# Mutations in a minibinder against a DUF2470 domain-containing protein

The target was a DUF2470 domain-containing protein from Actinomycetes.

Target sequence: MTVFEDAVVTAVLRHMNDDHATDNLVIVRAFAEPDATAAVMTGFDSVAGKWTATVDGADRPVRVPWPNELTDRASIRREVVALYKAGAERLGIELDDH

Starting binder sequence: SLRRAFRRTLRILRELGDEESARLVERAGLAYIRARRTEDPRERRPMFRYMRFVGAATLKYPHVFFQ

In silico complex, binder last:
């Protein structure tokens, strides 16, 4: 089981929440809370990402497994992107990564 | 960066004429940026409030924000 340093975790959460808030919402709506109106990434481990979803004005903890277990820092980005792309496809959102 | 994303969201909402959404995002975003800049350990509350308003805006105008 891979354990990430607190500084790495903090940087990933900051990046996802500040620059990819829409991605968080896609992932949470696709795989956990289809009615979520906000999603904040709150943590992760090698098996799953963790978010707080806002549903009907109330916050709910959410855990979404990665498609593949994390093994290093590079795999964090890989698995987050994989969840986002899978989530967008599930919700019928077309992505601009051509 | 937080500031770039914040300014972009505000610009979009103002161009759409949604001044109420822009006001909410602006107030919460400034509080979050201030908390971050001062390394305030209580920054979770302003971050969550900001993200709630950004999420609401995204869902109100999905054709603009999901692109």
């Amino acid at each position: 089981m891979t354990v990430f340093e607190d500084a790495v975790v903090t940087a990933v959460l900051r990046h996802m929440n500040d620059d990819h808030a829409t991605d968080n919402l896609v992932i949470v709506r696709a795989f956990a809370e289809p009615d979520a109106t906000a999603a904040v990434m709150t943590g992760f481990d090698s098996v799953a990402g963790k978010w707080t979803a806002t549903v009907d004005g109330a916050d709910r903890p959410v855990r979404v497994p990665w498609p593949n277990e994390l093994t290093d820092r590079a795999s964090i980005r890989r698995e987050v992107v994989a969840l986002y792309k899978a989530g967008a496809e599930r919700l019928g959102i077309e992505l601009d990564d051509h | 960066s937080l500031r770039r994303a914040f300014r972009r969201t505000l610009r979009i909402l103002r161009e759409l004429g949604d001044e109420e959404s822009a006001r909410l995002v602006e107030r919460a975003g400034l509080a979050y940026i201030r908390a971050r800049r001062t390394e305030d350990p209580r920054e979770r509350r302003p971050m969550f409030r900001y993200m709630r308003f950004v999420g609401a805006a995204t869902l109100k105008y999905p054709h603009v924000f999901f692109q």

All structures were computed, and each effect came from comparing predicted interfaces rather than from measurement.

1. The F66->N change was predicted to hurt binding severely compared with the starting design. F66, in the binder's fourth helix, had rested against the target's T22, V26 and I93, whereas the mutant could not be placed on the target with confidence. That patch is largely nonpolar, and a small amide that prefers water or hydrogen-bond partners was probably a poor cover for it. The starting design remained the current lead.

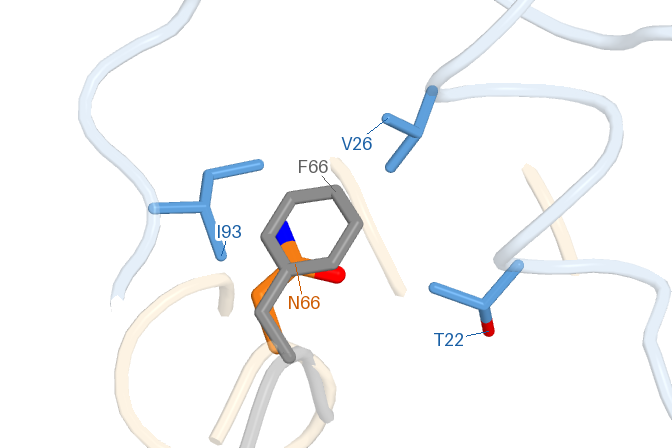
F66->N laid onto the earlier design's pose beside target T22, V26 and I93, with the old side chain gray, the new one orange and the target's residues blue. Dashes in these pictures mark polar contacts in a single prediction; only those that persist from model to model count as bonds in the text.

2. The binder was changed by L2->Y, and what followed for predicted binding was a large impairment. L2, at the start of the first helix, had lain against the target's D18. With tyrosine there, no reliable arrangement of the complex emerged. The longer, rigid ring may have fitted badly where a compact leucine had sufficed, and the mutation was dropped.

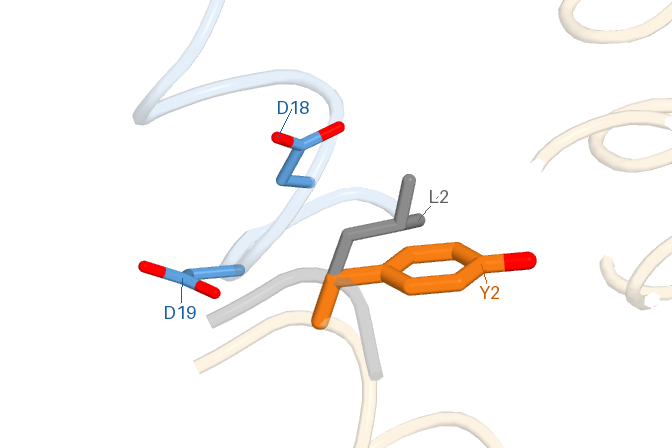
L2->Y with target D18 and D19.

3. Relative to the current lead, L59->R made a far poorer binder in the prediction. L59, in the third helix, had nestled among the target's L25, R29 and T37, and the mutant's position on the target was uncertain. Arginine presumably lost the close nonpolar fit of leucine, and it would also have brought a positive charge near that of the target's R29. Leucine was retained.

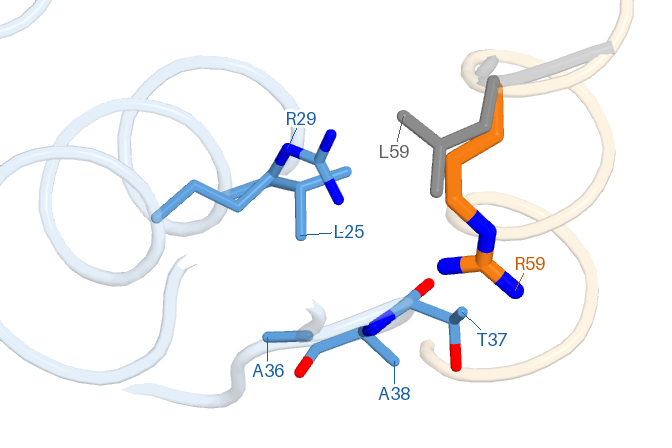
L59->R laid onto the earlier design's pose, with target L25, R29, A36, T37 and A38.

4. Where L30->R was made, the binder's predicted affinity climbed. Position 30, in the second helix, had no consistent contact with the target as either leucine or arginine, so the contacts did not explain the gain. An indirect effect on the binder's fold or overall charge was possible. This mutant became the current lead, and R30 was carried forward.

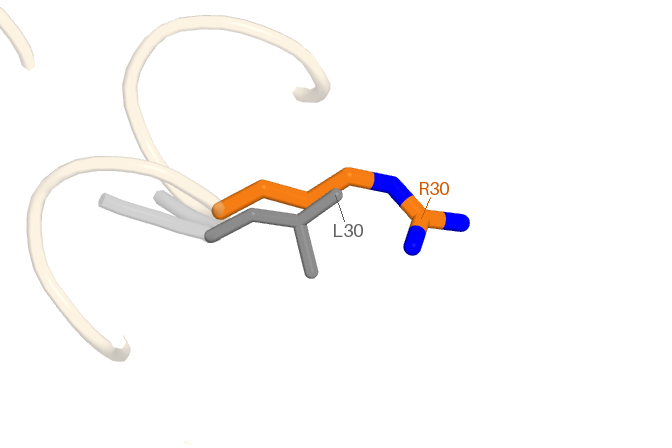
L30->R, with no target residue close enough to be drawn.

5. The F48->K change hurt computed binding badly. F48, in the third helix, had covered V40 and T52 on the target's strands. Lysine gave up those contacts and formed a salt bridge with the target's D59, while the binder's R52 lost its contact with the target's T54. The new ion pair apparently could not repay the loss of aromatic packing, perhaps because the binder's R52 had already been paired with D59. The mutation was not kept.

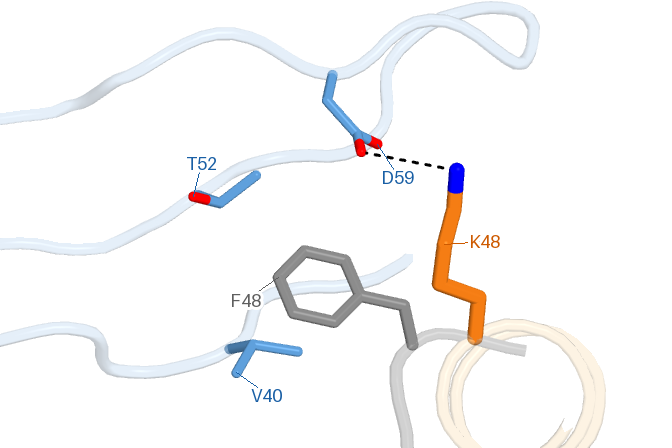
F48->K with target V40, T52 and D59.

6. The binder was changed by F65->L, and the modelled result was a severe impairment of binding. F65, in the fourth helix, had only grazed the target's T22, yet the leucine mutant had no dependable binding orientation. So faint a contact did not account for the loss. The phenyl ring may instead have helped to hold the binder's own structure in shape, and it stayed in place.

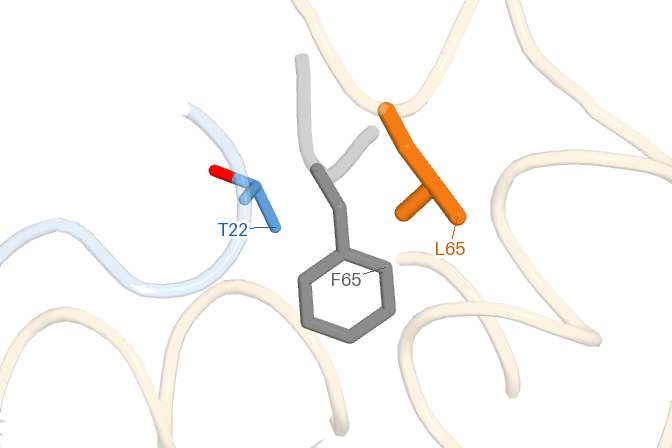
F65->L with target T22.

7. Against the current lead, R52->W was predicted to make a much poorer binder of the target. R52, in the third helix, had leaned on the target's T54 and formed a salt bridge with its D59. The tryptophan mutant could not be docked convincingly. An indole offers a broad packing surface but no charge to answer an aspartate, so the missing ion pair was a likely cause. Arginine was retained.

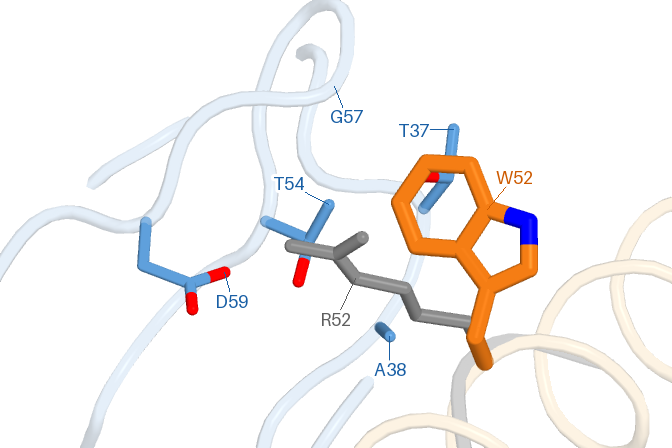
R52->W laid onto the earlier design's pose, with target T37, A38, T54, G57 and D59.

8. With Q67->M, the binder's predicted affinity fell steeply. Q67, the last residue of the binder, had brushed the target's E94 and D96, and methionine made similarly faint contact with D96 and H98. These marginal contacts did not explain so large a fall, although a polar amide may be more at home than a nonpolar side chain beside this acidic stretch. The current lead was unchanged.

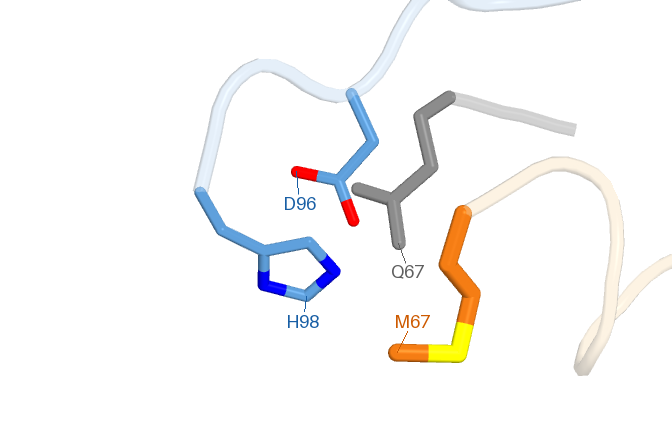
Q67->M with target D96 and H98.

9. The A5->K change helped binding in the model. Position 5, in the first helix, made only glancing contact with the target's D18 and D19, both before and after the mutation. No new salt bridge appeared, but opposite charges attract over a distance, and a lysine near these aspartates plausibly improved the electrostatic match. The mutant, carrying K5 and R30, became the current lead.

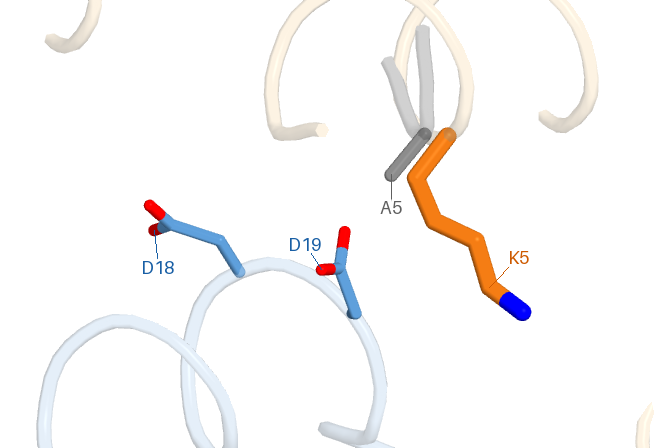
A5->K with target D18 and D19.

10. The binder was changed by R36->K, with a large impairment of binding as the predicted consequence. R36, in the second helix, had formed a salt bridge with the target's D18 and lain against its R14, despite their like charges. Lysine kept the bridge but lost the contact with R14, and the binder's T58 parted from the target's L25. Charge alone therefore seemed insufficient: the flat guanidinium group can lie against another arginine in a way that lysine's amine cannot. R36 was kept.

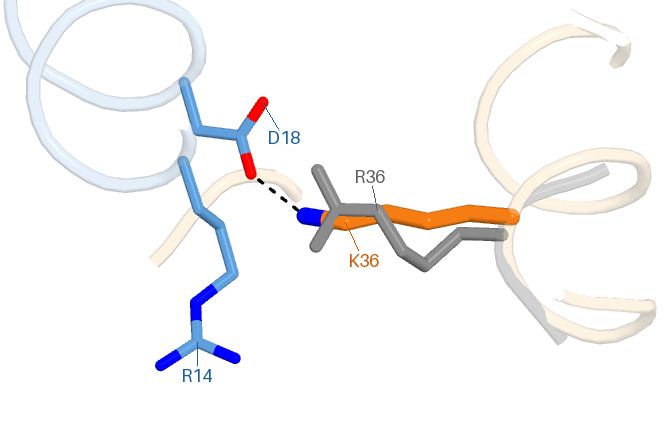
R36->K with target R14 and D18.

11. Relative to the current lead, F66->Y gave a roughly equivalent binder in the prediction. Tyrosine preserved the contacts that phenylalanine had made with the target's V26 and I93, though not the one with T22. Unlike asparagine in the first mutant, it still presented a sizeable nonpolar surface, which probably explained why it was tolerated. The added hydroxyl brought no evident benefit, and the mutation was not adopted.

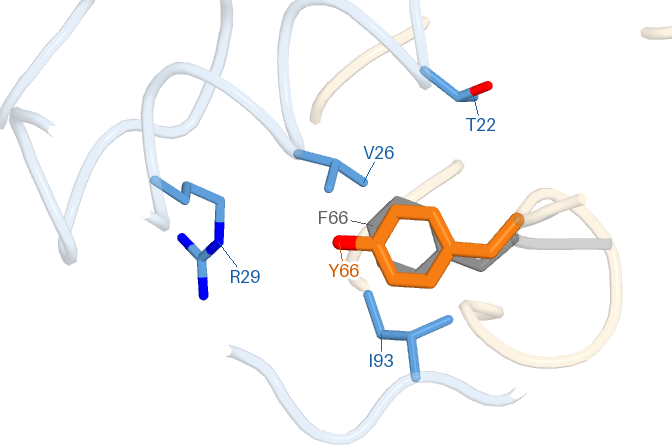
F66->Y with target T22, V26, R29 and I93.

12. Where R52->M was made, computed affinity dropped sharply. The contact with the target's T54 and the salt bridge to its D59 gave way to a complex of doubtful geometry. Methionine resembles the flexible stem of arginine without its charged tip. Since both this slender residue and the bulky tryptophan had fared badly, lost charge was a better common explanation than size. The binder kept R52.

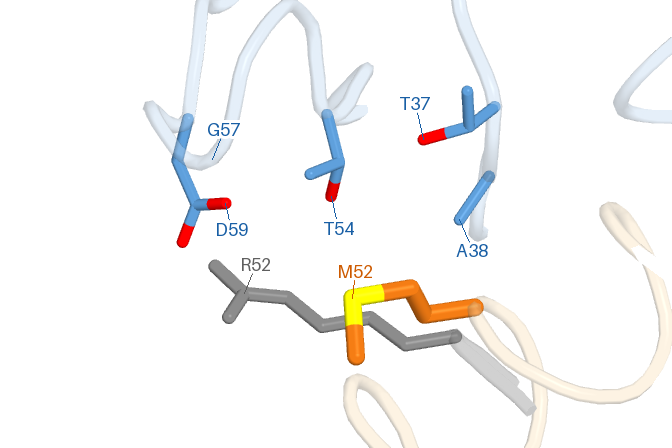
R52->M with target T37, A38, T54, G57 and D59.

13. The F65->Y change was expected to hurt binding greatly. In place of a complex in which F65 lightly met the target's T22, the model offered no trustworthy placement. The contacts again failed to explain the size of the effect. Neither leucine nor tyrosine had substituted for phenylalanine, which suggested a snug setting that needed the ring but could not accept a hydroxyl. The mutation was discarded.

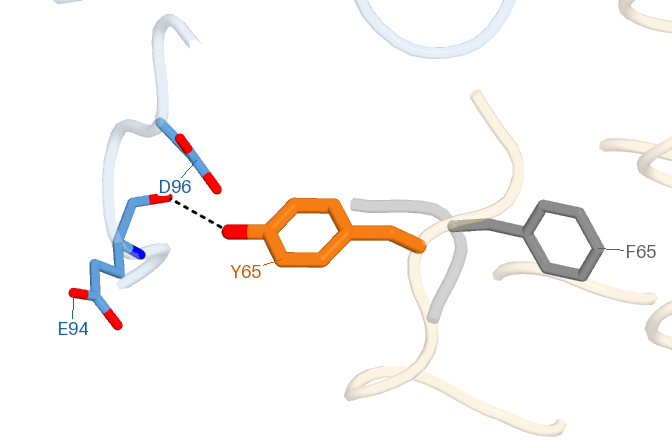
F65->Y with target E94 and D96.

14. The binder was changed by L59->Q, and predicted binding suffered a major impairment. Leucine had fitted against the target's L25, R29 and T37, whereas the glutamine mutant found no well-defined seat. Glutamine is neutral and fairly close to leucine in size, so charge repulsion could not explain both this result and that of arginine. The shared problem was more likely the replacement of a branched hydrocarbon by a polar group. L59 stayed.

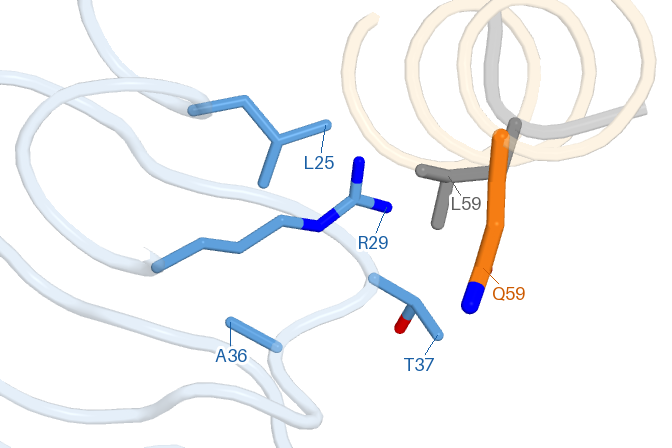
L59->Q with target L25, R29, A36 and T37.

15. Compared with the current lead, A56->V was modelled as a far poorer binder. A56, in the third helix, had only just reached the target's T37, and the valine mutant's mode of binding was left unresolved. The light contact did not settle the cause. There may have been no room for extra methyl groups, and valine's branching close to the backbone also suits a helix less well than alanine does. Alanine was retained.

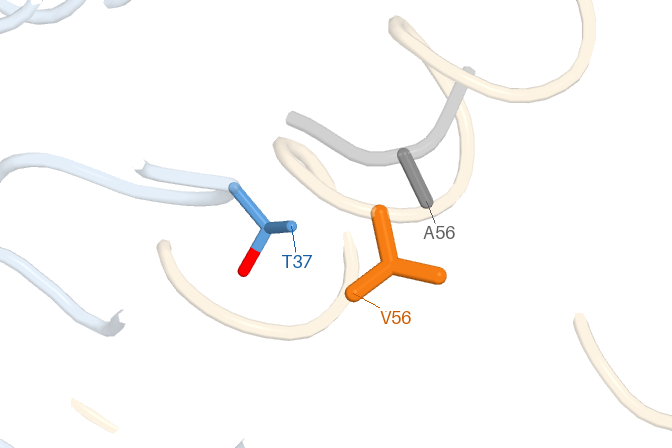
A56->V with target T37.

16. When F48->K was made again, now alongside K5, the binder's predicted affinity slipped. Lysine once more exchanged the packing against the target's V40 and T52 for a salt bridge to its D59, and this time the binder's T58 lost contact with the target's L25. The penalty was milder than in the fifth mutant but ran in the same direction, supporting the inference that nonpolar cover mattered more here than another ion pair. The current lead kept F48.

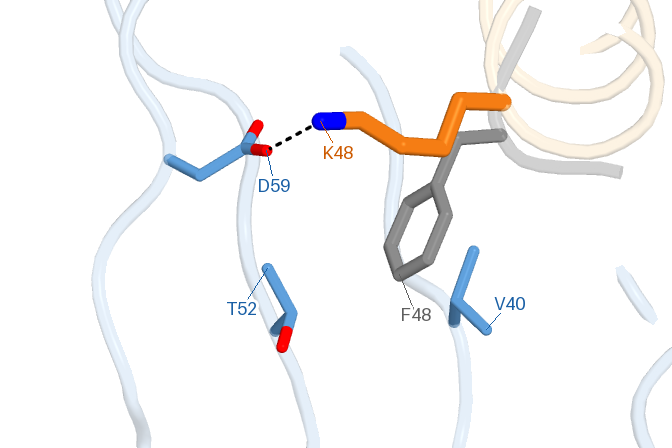
F48->K with target V40, T52 and D59.

17. The F66->L change was predicted to help binding. Leucine held on to the target's T22 and I93 but no longer reached V26, so the gain did not come from wider contact. Taken with the asparagine and tyrosine mutants, this suggested that the position needed hydrophobic bulk but not an aromatic ring, and that the smaller leucine may have settled more comfortably. The mutant, with K5, R30 and L66, became the current lead.

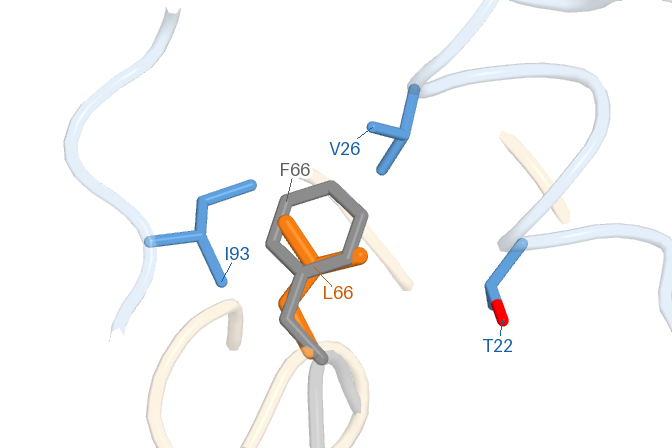
F66->L with target T22, V26 and I93.

18. The binder was changed by Y32->A, and what followed in the model was a severe impairment of binding. Y32, in the second helix, had been hydrogen-bonded to the target's D18, and without it the complex could not be predicted with assurance. Alanine removed both the hydroxyl and the ring that positioned it. The lost bond probably contributed, although its share could not be separated from that of the lost bulk. Y32 was retained.

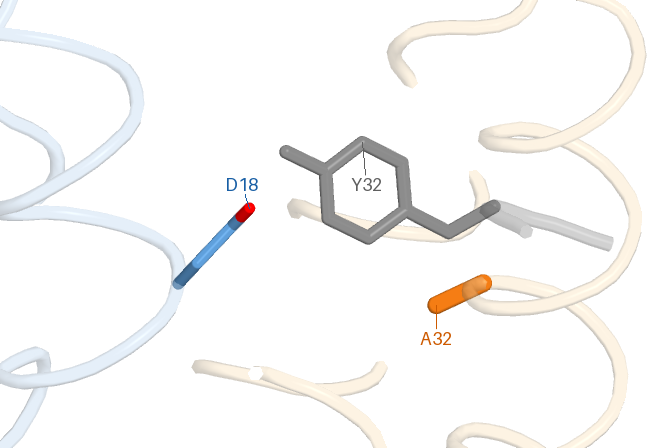
Y32->A with target D18.

The best design overall was the seventeenth mutant, which differed from the starting binder by A5->K + L30->R + F66->L. It was predicted to bind far better than the start, and its interface was modelled with confidence.

Final binder sequence: SLRRKFRRTLRILRELGDEESARLVERAGRAYIRARRTEDPRERRPMFRYMRFVGAATLKYPHVFLQ

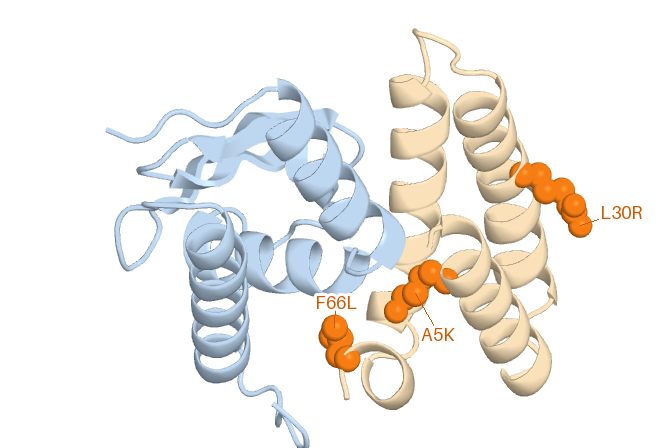
The whole final complex, with the target pale blue, the binder pale orange and the side chains that differ from the start shown as orange spheres.

For this target, the predictions favored hydrophobic side chains at three sites on the binder. Phenylalanine at 48 covered the target's V40 and T52, leucine at 59 fitted among its L25, R29 and T37, and position 66 met its T22 and I93, with leucine preferred to an aromatic ring. The binder's M47, M51 and T58 added further packing but were not varied.

Around the target's acidic residues, the predictions favored particular polar partners. The target's D18 was served by a hydrogen bond from the binder's Y32, a salt bridge from R36 and packing from L2, while its D59 paired with the binder's R52. Lysine at binder position 5 was favored near the target's D18 and D19, as was arginine at 30, away from the interface. In the final model, the binder's S1 also made a backbone hydrogen bond to the target's D19, and its E43 a salt bridge to the target's R14, though neither was tested.

The predictions argued against polar or charged residues at the hydrophobic sites, even when a salt bridge was gained, and against neutral residues at 52, lysine at 36, alanine at 32 and tyrosine at 2. They also favored leaving the binder's A56, F65 and Q67 alone, since every substitution tried there carried a large predicted cost despite their scant contact with the target.